The target is an iron-responsive transcriptional regulator from Planctomycetota, possibly a single domain of it.

Target sequence: MPERFLLQVLRNLVNEGILKSTRGVDGGYRLAKPLAQITMLDVVEAIDGPVQPELPQINGLTPQSQKKLAEVLGDVAADAKKRLAAVTLAQLKPAPNPAANGSKVRRTG

Starting minibinder sequence: DDDDDVDSVDEILLKFAKFLRKKLERKAKDDPEAKPAVKEFSKRFKPVLGLAAGVVAFLIIADRQGEEISESELIAEAKKAADRFSKRFSSS

Predicted complex (target, then binder):
């Protein structure tokens, strides 16, 4: 996974109001809003752009097939948006947590 | 079945990916002319879901710790989670 792409995802998360950058030499981030106000759809759209029906140009498709494709993708996109928007990050557990290496975080217990 | 009673990020995203795949495949069965487009749509969302798993896990950890998160740590954790999700997704 190219680091440059992940940096762009970070910028998108800031632009969408999910993260805010903090001032400092380390270039740190904090959440800009509570997890209960962040949906899975927000994260997916920060990565890939709005989940919407797109008609890829596919060689060999007739106009009728392209119309059916748009309909199928539209139905799937609508369902995807609905399901992703119904999941807030507050509803999720952080599993797996293999290690917060390099940070001060340690499990107590 | 390591996480039988867990609402983990990976588990929810994997269920979502299977749901979308099944829905797309059903549509392609009803209309074979849609198969190439369904295939292209599926290719697009797999890497996105893997990265989303990493980003979401990281955001939840950051919230629990109440700490600022360095850019390099966020990138490292996102890469780890995306790799893990891709392996699970490919073997399913």
């Amino acid at each position: 996974m190219p680091e440059r792409f992940l940096l762009q995802v970070l910028r998108n998360l800031v632009n969408e109001g999910i993260l805010k950058s903090t001032r400092g030499v380390d270039g740190g981030y904090r959440l800009a809003k509570p997890l209960a106000q962040i949906t899975m759809l927000d994260v997916v759209e920060a990565i890939d752009g709005p989940v919407q029906p797109e008609l890829p140009q596919i060689n060999g498709l007739t106009p009728q097939s392209q119309k059916k494709l748009a309909e199928v993708l539209g139905d799937v996109a609508a369902d995807a948006k609905k399901r992703l928007a119904a999941v807030t990050l507050a509803q999720l557990k952080p599993a797996p947590n293999p290690a917060a290496n390099g940070s001060k975080v340690r499990r107590t217990g | 079945d390591d996480d039988d009673d867990v609402d983990s990020v990976d588990e929810i995203l994997l269920k979502f990916a299977k749901f979308l795949r099944k829905k797309l495949e059903r549509k392609a069965k009803d209309d074979p002319e849609a198969k190439p487009a369904v295939k292209e749509f599926s290719k697009r969302f797999k890497p996105v879901l893997g990265l989303a798993a990493g980003v979401v896990a990281f955001l939840i950890i950051a919230d629990r710790q109440g700490e600022e998160i360095s850019e390099s740590e966020l990138i490292a954790e996102a890469k780890k989670a995306a790799d893990r999700f891709s392996k699970r997704f490919s073997s399913s």

All structures and outcomes are computed rather than measured, with each effect judged by comparing the scores of predicted interfaces.

The first variant combines the binder mutations R64K and R84Q and scores level with the starting design, which remains the working design. In helix 3, Lys64 gives up the contact that arginine makes with target Pro94, apparently at little cost. Position 84, in helix 4, has no stable contact in either form.

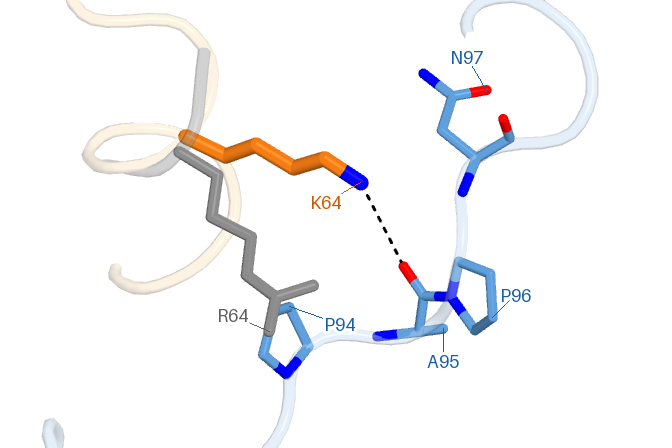
R64K near target Pro94, Ala95, Pro96 and Asn97, with the old side chain gray, the new one orange and target residues blue. Dashes in these pictures mark polar contacts in a single prediction; the discussion ignores those that don't recur across predictions.

L49M with I60N is inferior by the score and is dropped. Both lie in helix 3. Binder Ile60 rests against target Leu92, whereas asparagine only grazes target Leu35 and Lys93, and Met49 adds just a faint contact with target Val44. A polar amide may suit this largely nonpolar patch poorly, although the two mutations are not tested separately.

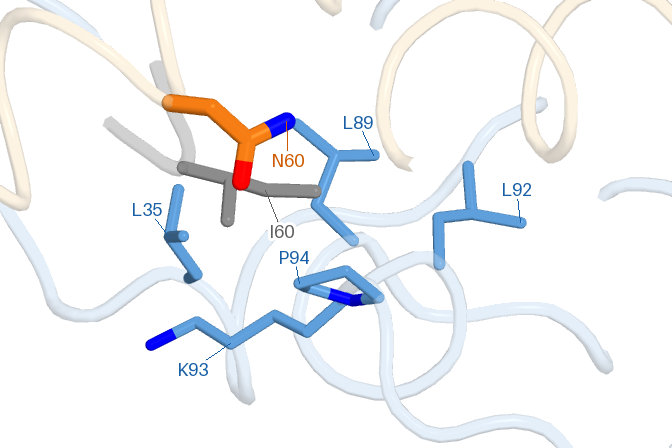
I60N with target Leu35, Leu89, Leu92, Lys93 and Pro94.

E67L and E77R together leave the score about the same and are not kept. Binder loop position 67 only brushes target Tyr29 with either side chain, and position 77 in helix 4 stays out of contact. Binder Glu68 loses its salt bridge to target Arg30 without evident penalty.

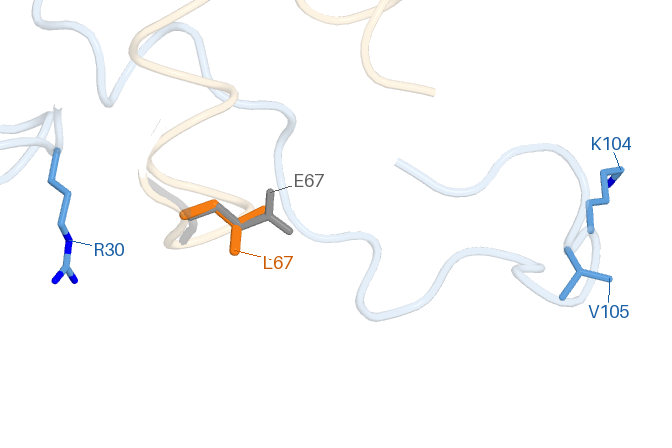
E67L with target Arg30, Lys104 and Val105.

Pairing R44P with K79E is expected to hurt severely, and the pair is discarded. In the working design, Arg44 of helix 3 forms salt bridges with target Asp48 and Glu54, while Lys79 of helix 4 lies against target Leu6. The variant yields no reliable bound structure. Proline removes the positive charge and may disrupt the helix, and Glu79 could be repelled by nearby target Glu3. Either or both may be responsible.

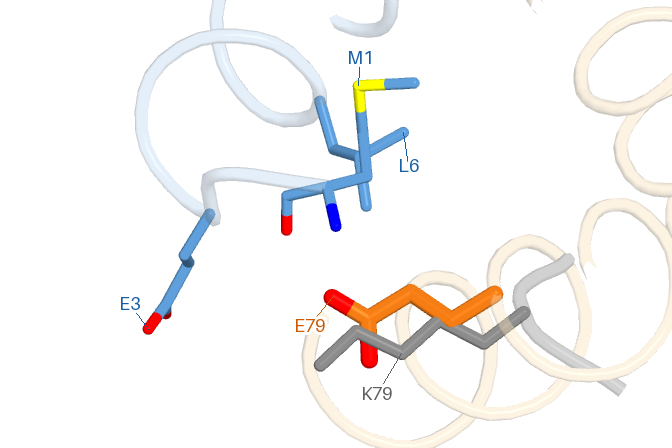
K79E with target Met1, Glu3 and Leu6.

The variant with E11D and I12W, both in helix 2, is superior by the score and becomes the working design. Binder Ile12 reaches only target Leu92, but tryptophan also meets target Met40, Leu84 and Val87. Binder Ser8 gains a hydrogen bond to the backbone of target Leu92. Position 11 makes no stable contact before or after, so the large indole filling a hydrophobic pocket is the likelier cause, though it is not isolated.

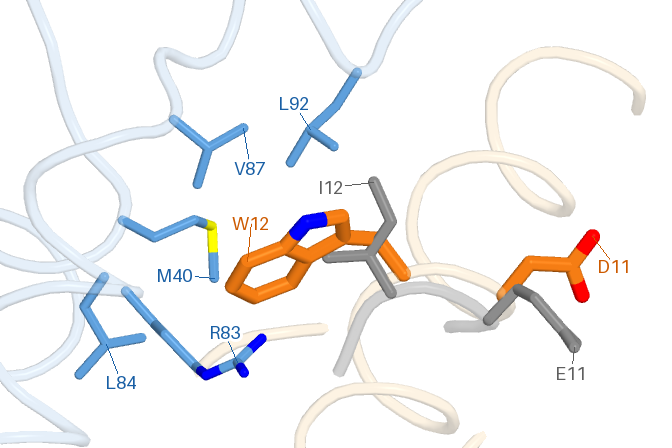
I12W and E11D with target Met40, Arg83, Leu84, Val87 and Leu92.

A37E plus A52R, in helix 3, is expected to hurt, so both alanines stay. Binder Ala37 sits against target Leu69 and Leu73, while glutamate meets target Ile58 and Leu69. Arg52 presses against target Val44, in a nonpolar patch that alanine only skims. Both mutations put charge among hydrophobic side chains, which probably carries a desolvation cost. The salt bridges from binder Asp31 to target Lys68 and from binder Arg44 to target Asp48 also disappear.

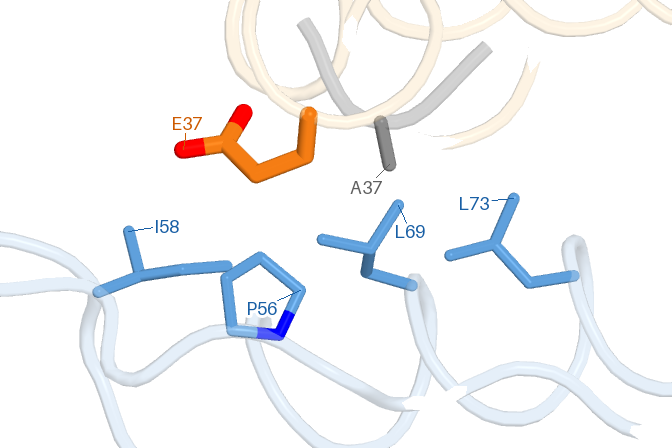
A37E with target Pro56, Ile58, Leu69 and Leu73.

D5P with L20Y makes no appreciable difference and is set aside. Position 5, in helix 1, contacts target Pro94 either way. In helix 2, Leu20 lightly touches target Val76 and Ala80, whereas tyrosine lies firmly against both and hydrogen-bonds to target Asp79 and Arg83. Binder Phe19, Lys23 and Lys27 each give up a contact, however, which may offset the gain.

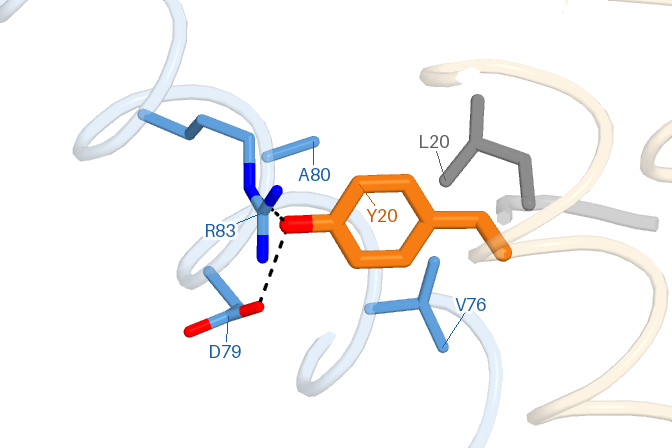
L20Y with target Val76, Asp79, Ala80 and Arg83.

With F19D and K23Y in helix 2, the score is again essentially unchanged, and the working design stands. Binder Phe19 lies across target Asp79 and Arg83, while aspartate scarcely reaches Arg83. Tyr23 keeps the lysine's contact with target Val76 but loses the salt bridge to target Asp79. The contacts do not explain why these losses are tolerated.

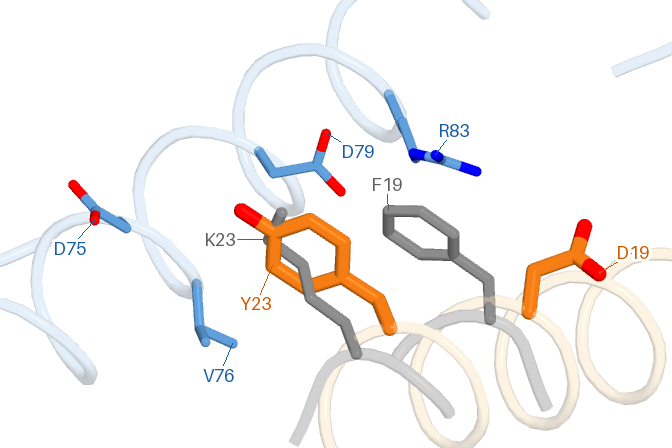
K23Y and F19D with target Asp75, Val76, Asp79 and Arg83.

A34W and E67V are neutral as a pair and are not retained. In helix 3, Ala34 only grazes target Leu69 and Val72. Tryptophan covers these along with target Leu61 and Lys68, and hydrogen-bonds to target Ser65. Meanwhile, binder Lys27 and Asp31 lose their salt bridges to target Asp75 and Lys68, so the ring may simply trade one set of interactions for another. Val67 loses the glutamate's faint contacts.

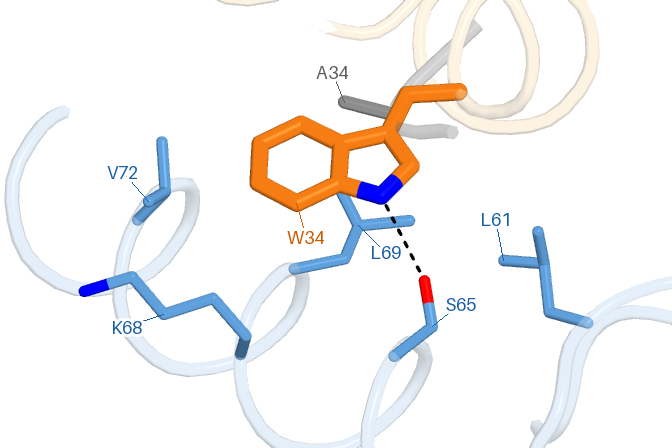
A34W with target Leu61, Ser65, Lys68, Leu69 and Val72.

D31I together with K79R is expected to help, and both mutations enter the working design. In the loop before helix 3, isoleucine exchanges the aspartate's salt bridge to target Lys68 for a broader contact with target Ser65, Lys68 and Leu69. Arg79 gives up the lysine's salt bridge to target Glu3 and hydrogen-bonds to the backbone of target Met1. Added nonpolar burial and the longer reach of arginine are both plausible contributors.

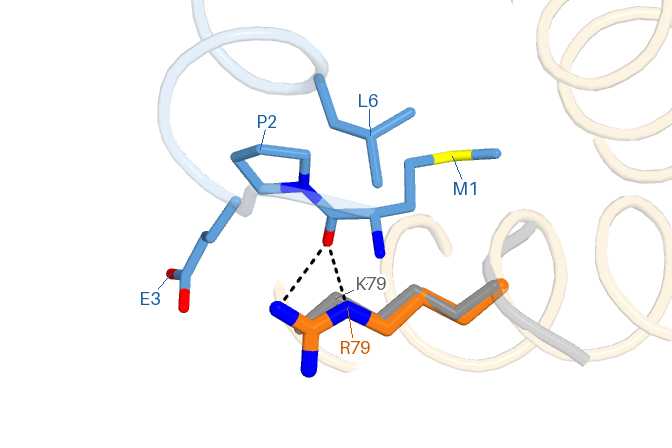
K79R with target Met1, Pro2, Glu3 and Leu6.

Combining L51A and E67K gives a variant that is superior by the score, and it becomes the working design. In helix 3, Leu51 contacts target Met1, Leu6 and Ile47, whereas alanine contacts target Phe5 and Ile47. Binder Leu59 also gains a contact with target Leu31. Lys67, like the glutamate, only brushes target Tyr29 and Arg30. The smaller side chain at 51 may let the helix seat better, but the contacts give no clear explanation.

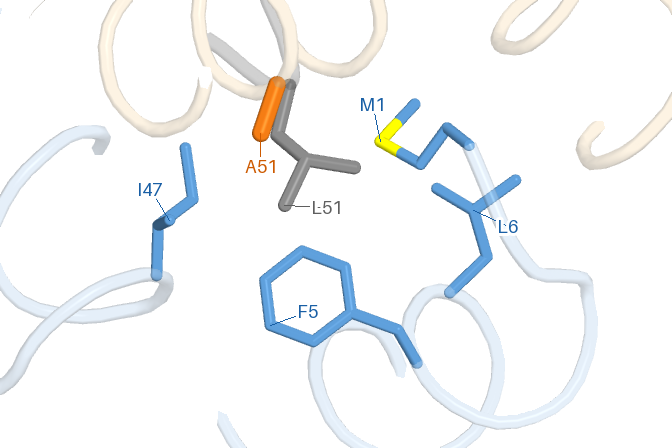
L51A with target Met1, Phe5, Leu6 and Ile47.

L20Q with E68T scores on a par with the working design and is not adopted. Gln20 keeps the leucine's contact with target Ala80 and adds a hydrogen bond to target Asp79. In the binder loop, Thr68 stays against target Thr22 and Gly28 but lacks the glutamate's hydrogen bonds to them. These bonds appear dispensable, unless the new one compensates.

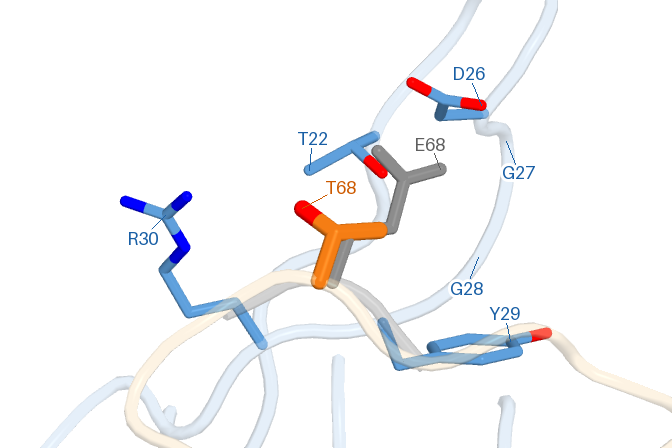
E68T with target Thr22, Asp26, Gly27, Gly28, Tyr29 and Arg30.

No clear effect follows from K27R and A34L, so neither is kept. Arg27, in helix 2, maintains the contacts with target Val72 and Asp75 and adds a salt bridge to Asp75. Binder Ala34 now rests against target Leu61 and Leu69, and leucine instead meets target Ser65, Lys68 and Leu69. Binder Ile31 loses target Leu69, suggesting that the two side chains compete for one surface.

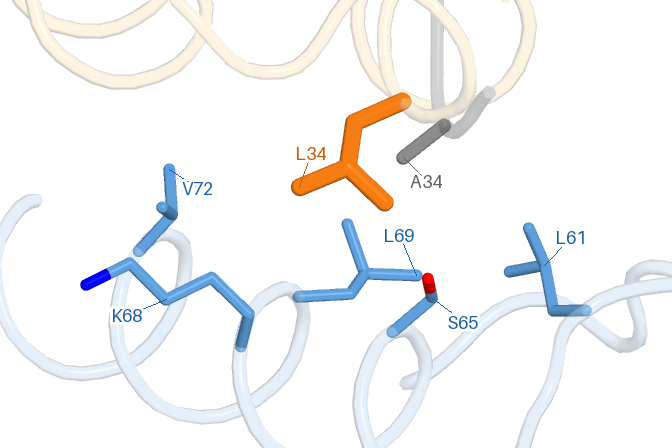
A34L with target Leu61, Ser65, Lys68, Leu69 and Val72.

A52V paired with E68T leaves the score steady and the working design unaltered. Val52 turns the alanine's faint contacts with target Val44 and Ile47 into firm ones, while Thr68 again lacks the hydrogen bonds to target Thr22 and Gly28. A modest nonpolar side chain thus appears to fit at position 52.

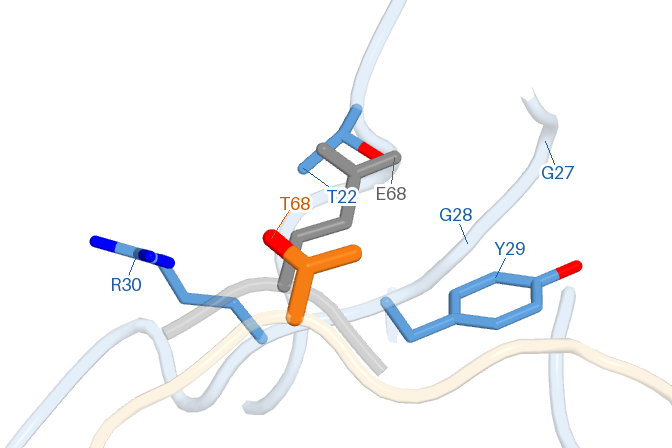
E68T with target Thr22, Gly27, Gly28, Tyr29 and Arg30.

The variant carrying L20Q and F41Y is comparable by the score and is not carried forward. Gln20 retains target Ala80 and this time hydrogen-bonds to the backbone of target Val76. In helix 3, Tyr41 lies against target Leu73 just as phenylalanine does, and its hydroxyl finds no stable partner.

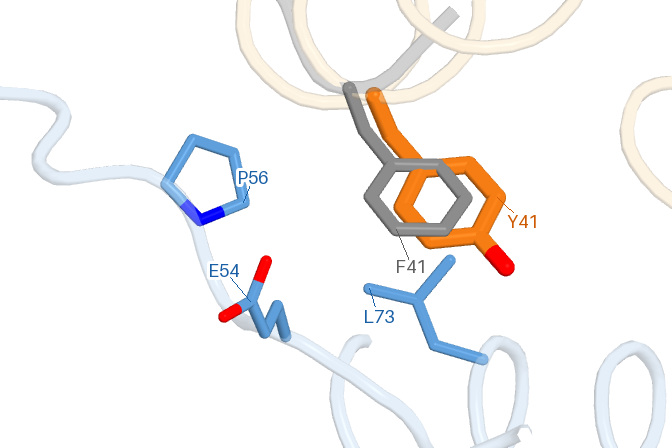
F41Y with target Glu54, Pro56 and Leu73.

L20Q with A34L is expected neither to help nor to hurt, and is set aside. Gln20 adds the hydrogen bond to target Asp79, and Leu34 reaches target Leu73 in place of Leu61. Binder Ile31 again loses target Leu69, and binder Glu33 loses its hydrogen bond to target Ser65, so gains and losses may cancel.

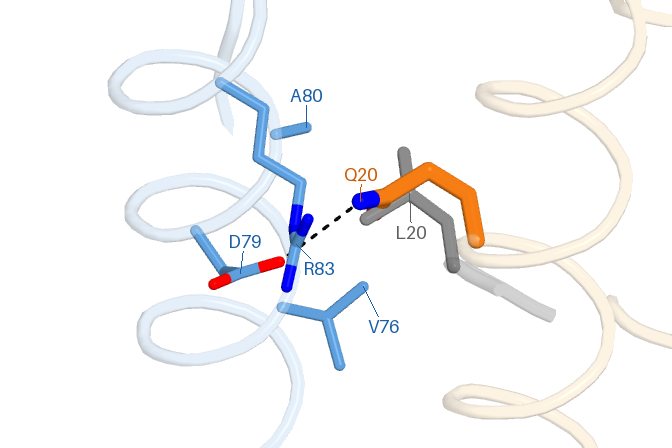
L20Q with target Val76, Asp79, Ala80 and Arg83.

A34L and S70L also score about the same as the working design, which is retained. Leu34 adds target Ser65 and Lys68 to the alanine's contacts, once more as binder Ile31 loses target Leu69. At binder loop position 70, both serine and leucine only skim the target loop around Gly27 and Gly28, which probably offers little surface to bury.

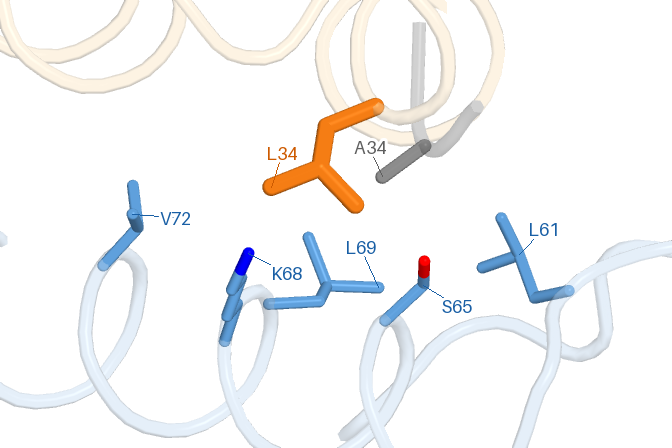
A34L with target Leu61, Ser65, Lys68, Leu69 and Val72.

D3Q with K67M produces no meaningful shift in the score and is not kept. In helix 1, Asp3 has no stable contact, and glutamine only grazes target Lys93. Met67 keeps a faint contact with target Tyr29, and binder Gly66 loses its backbone hydrogen bond to target Arg30. The result suggests that a positive charge at 67 is not required.

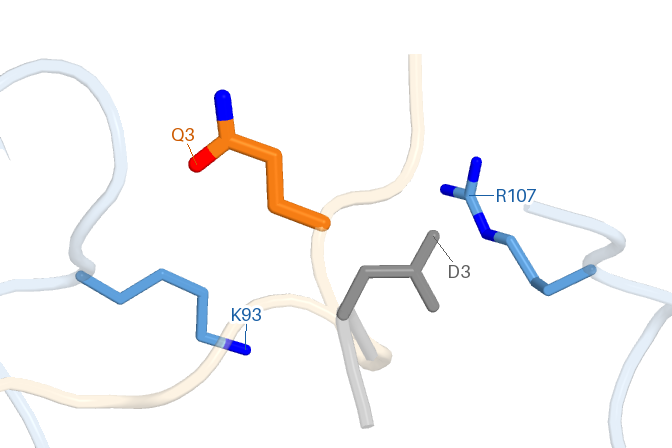
D3Q with target Lys93 and Arg107, the old binder overlaid on the new pose.

The best design overall carries E11D, I12W, D31I, L51A, E67K and K79R. It is far superior to the start by the score, and its interface is predicted with confidence.

Final sequence: DDDDDVDSVDDWLLKFAKFLRKKLERKAKDIPEAKPAVKEFSKRFKPVLGAAAGVVAFLIIADRQGKEISESELIAEARKAADRFSKRFSSS

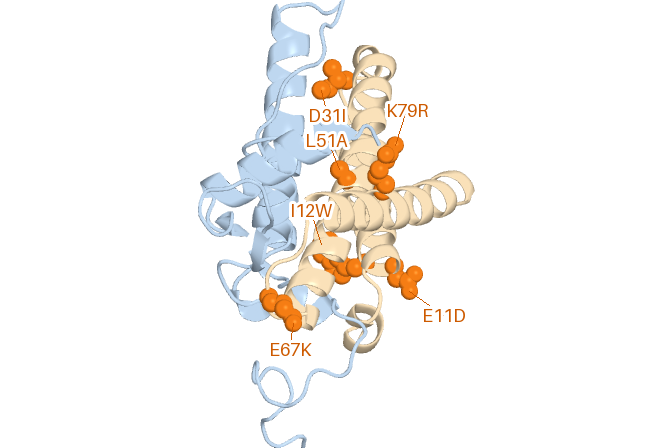
The final complex, with the target pale blue, the binder pale orange and side chains that differ from the start shown as orange spheres.

For this target, the predictions favor a broad hydrophobic interface with polar contacts at its edges. In binder helix 2, they favor a large aromatic residue at 12 for the pocket of target Met40, Leu84, Val87 and Leu92, with Phe16 alongside against target Ala80, Arg83 and Leu84. In helix 3, binder Val55, Val56, Phe58, Leu59 and Ile60 carry much of the nonpolar contact, while small, uncharged side chains suit 37, 51 and 52. Binder Ile31 and an aromatic ring at 41 cover target Leu69 and Leu73. Binder Ile69 pairs its backbone with target Tyr29, and binder Ile75 rests against target Leu6 and Leu7. Basic residues are favored at 44, facing target Asp48, and at 79, near the target's N-terminus.

Binder positions 20, 34, 67 and 68 tolerate varied side chains, and extra bulk at 20 or 34 tends to displace neighboring contacts without net gain. The predictions disfavor charge at 37 and 52, a polar residue at 60 and, most strongly, proline at 44 combined with an acid at 79. Because every mutation is tested in a pair, these preferences for individual positions remain inferences.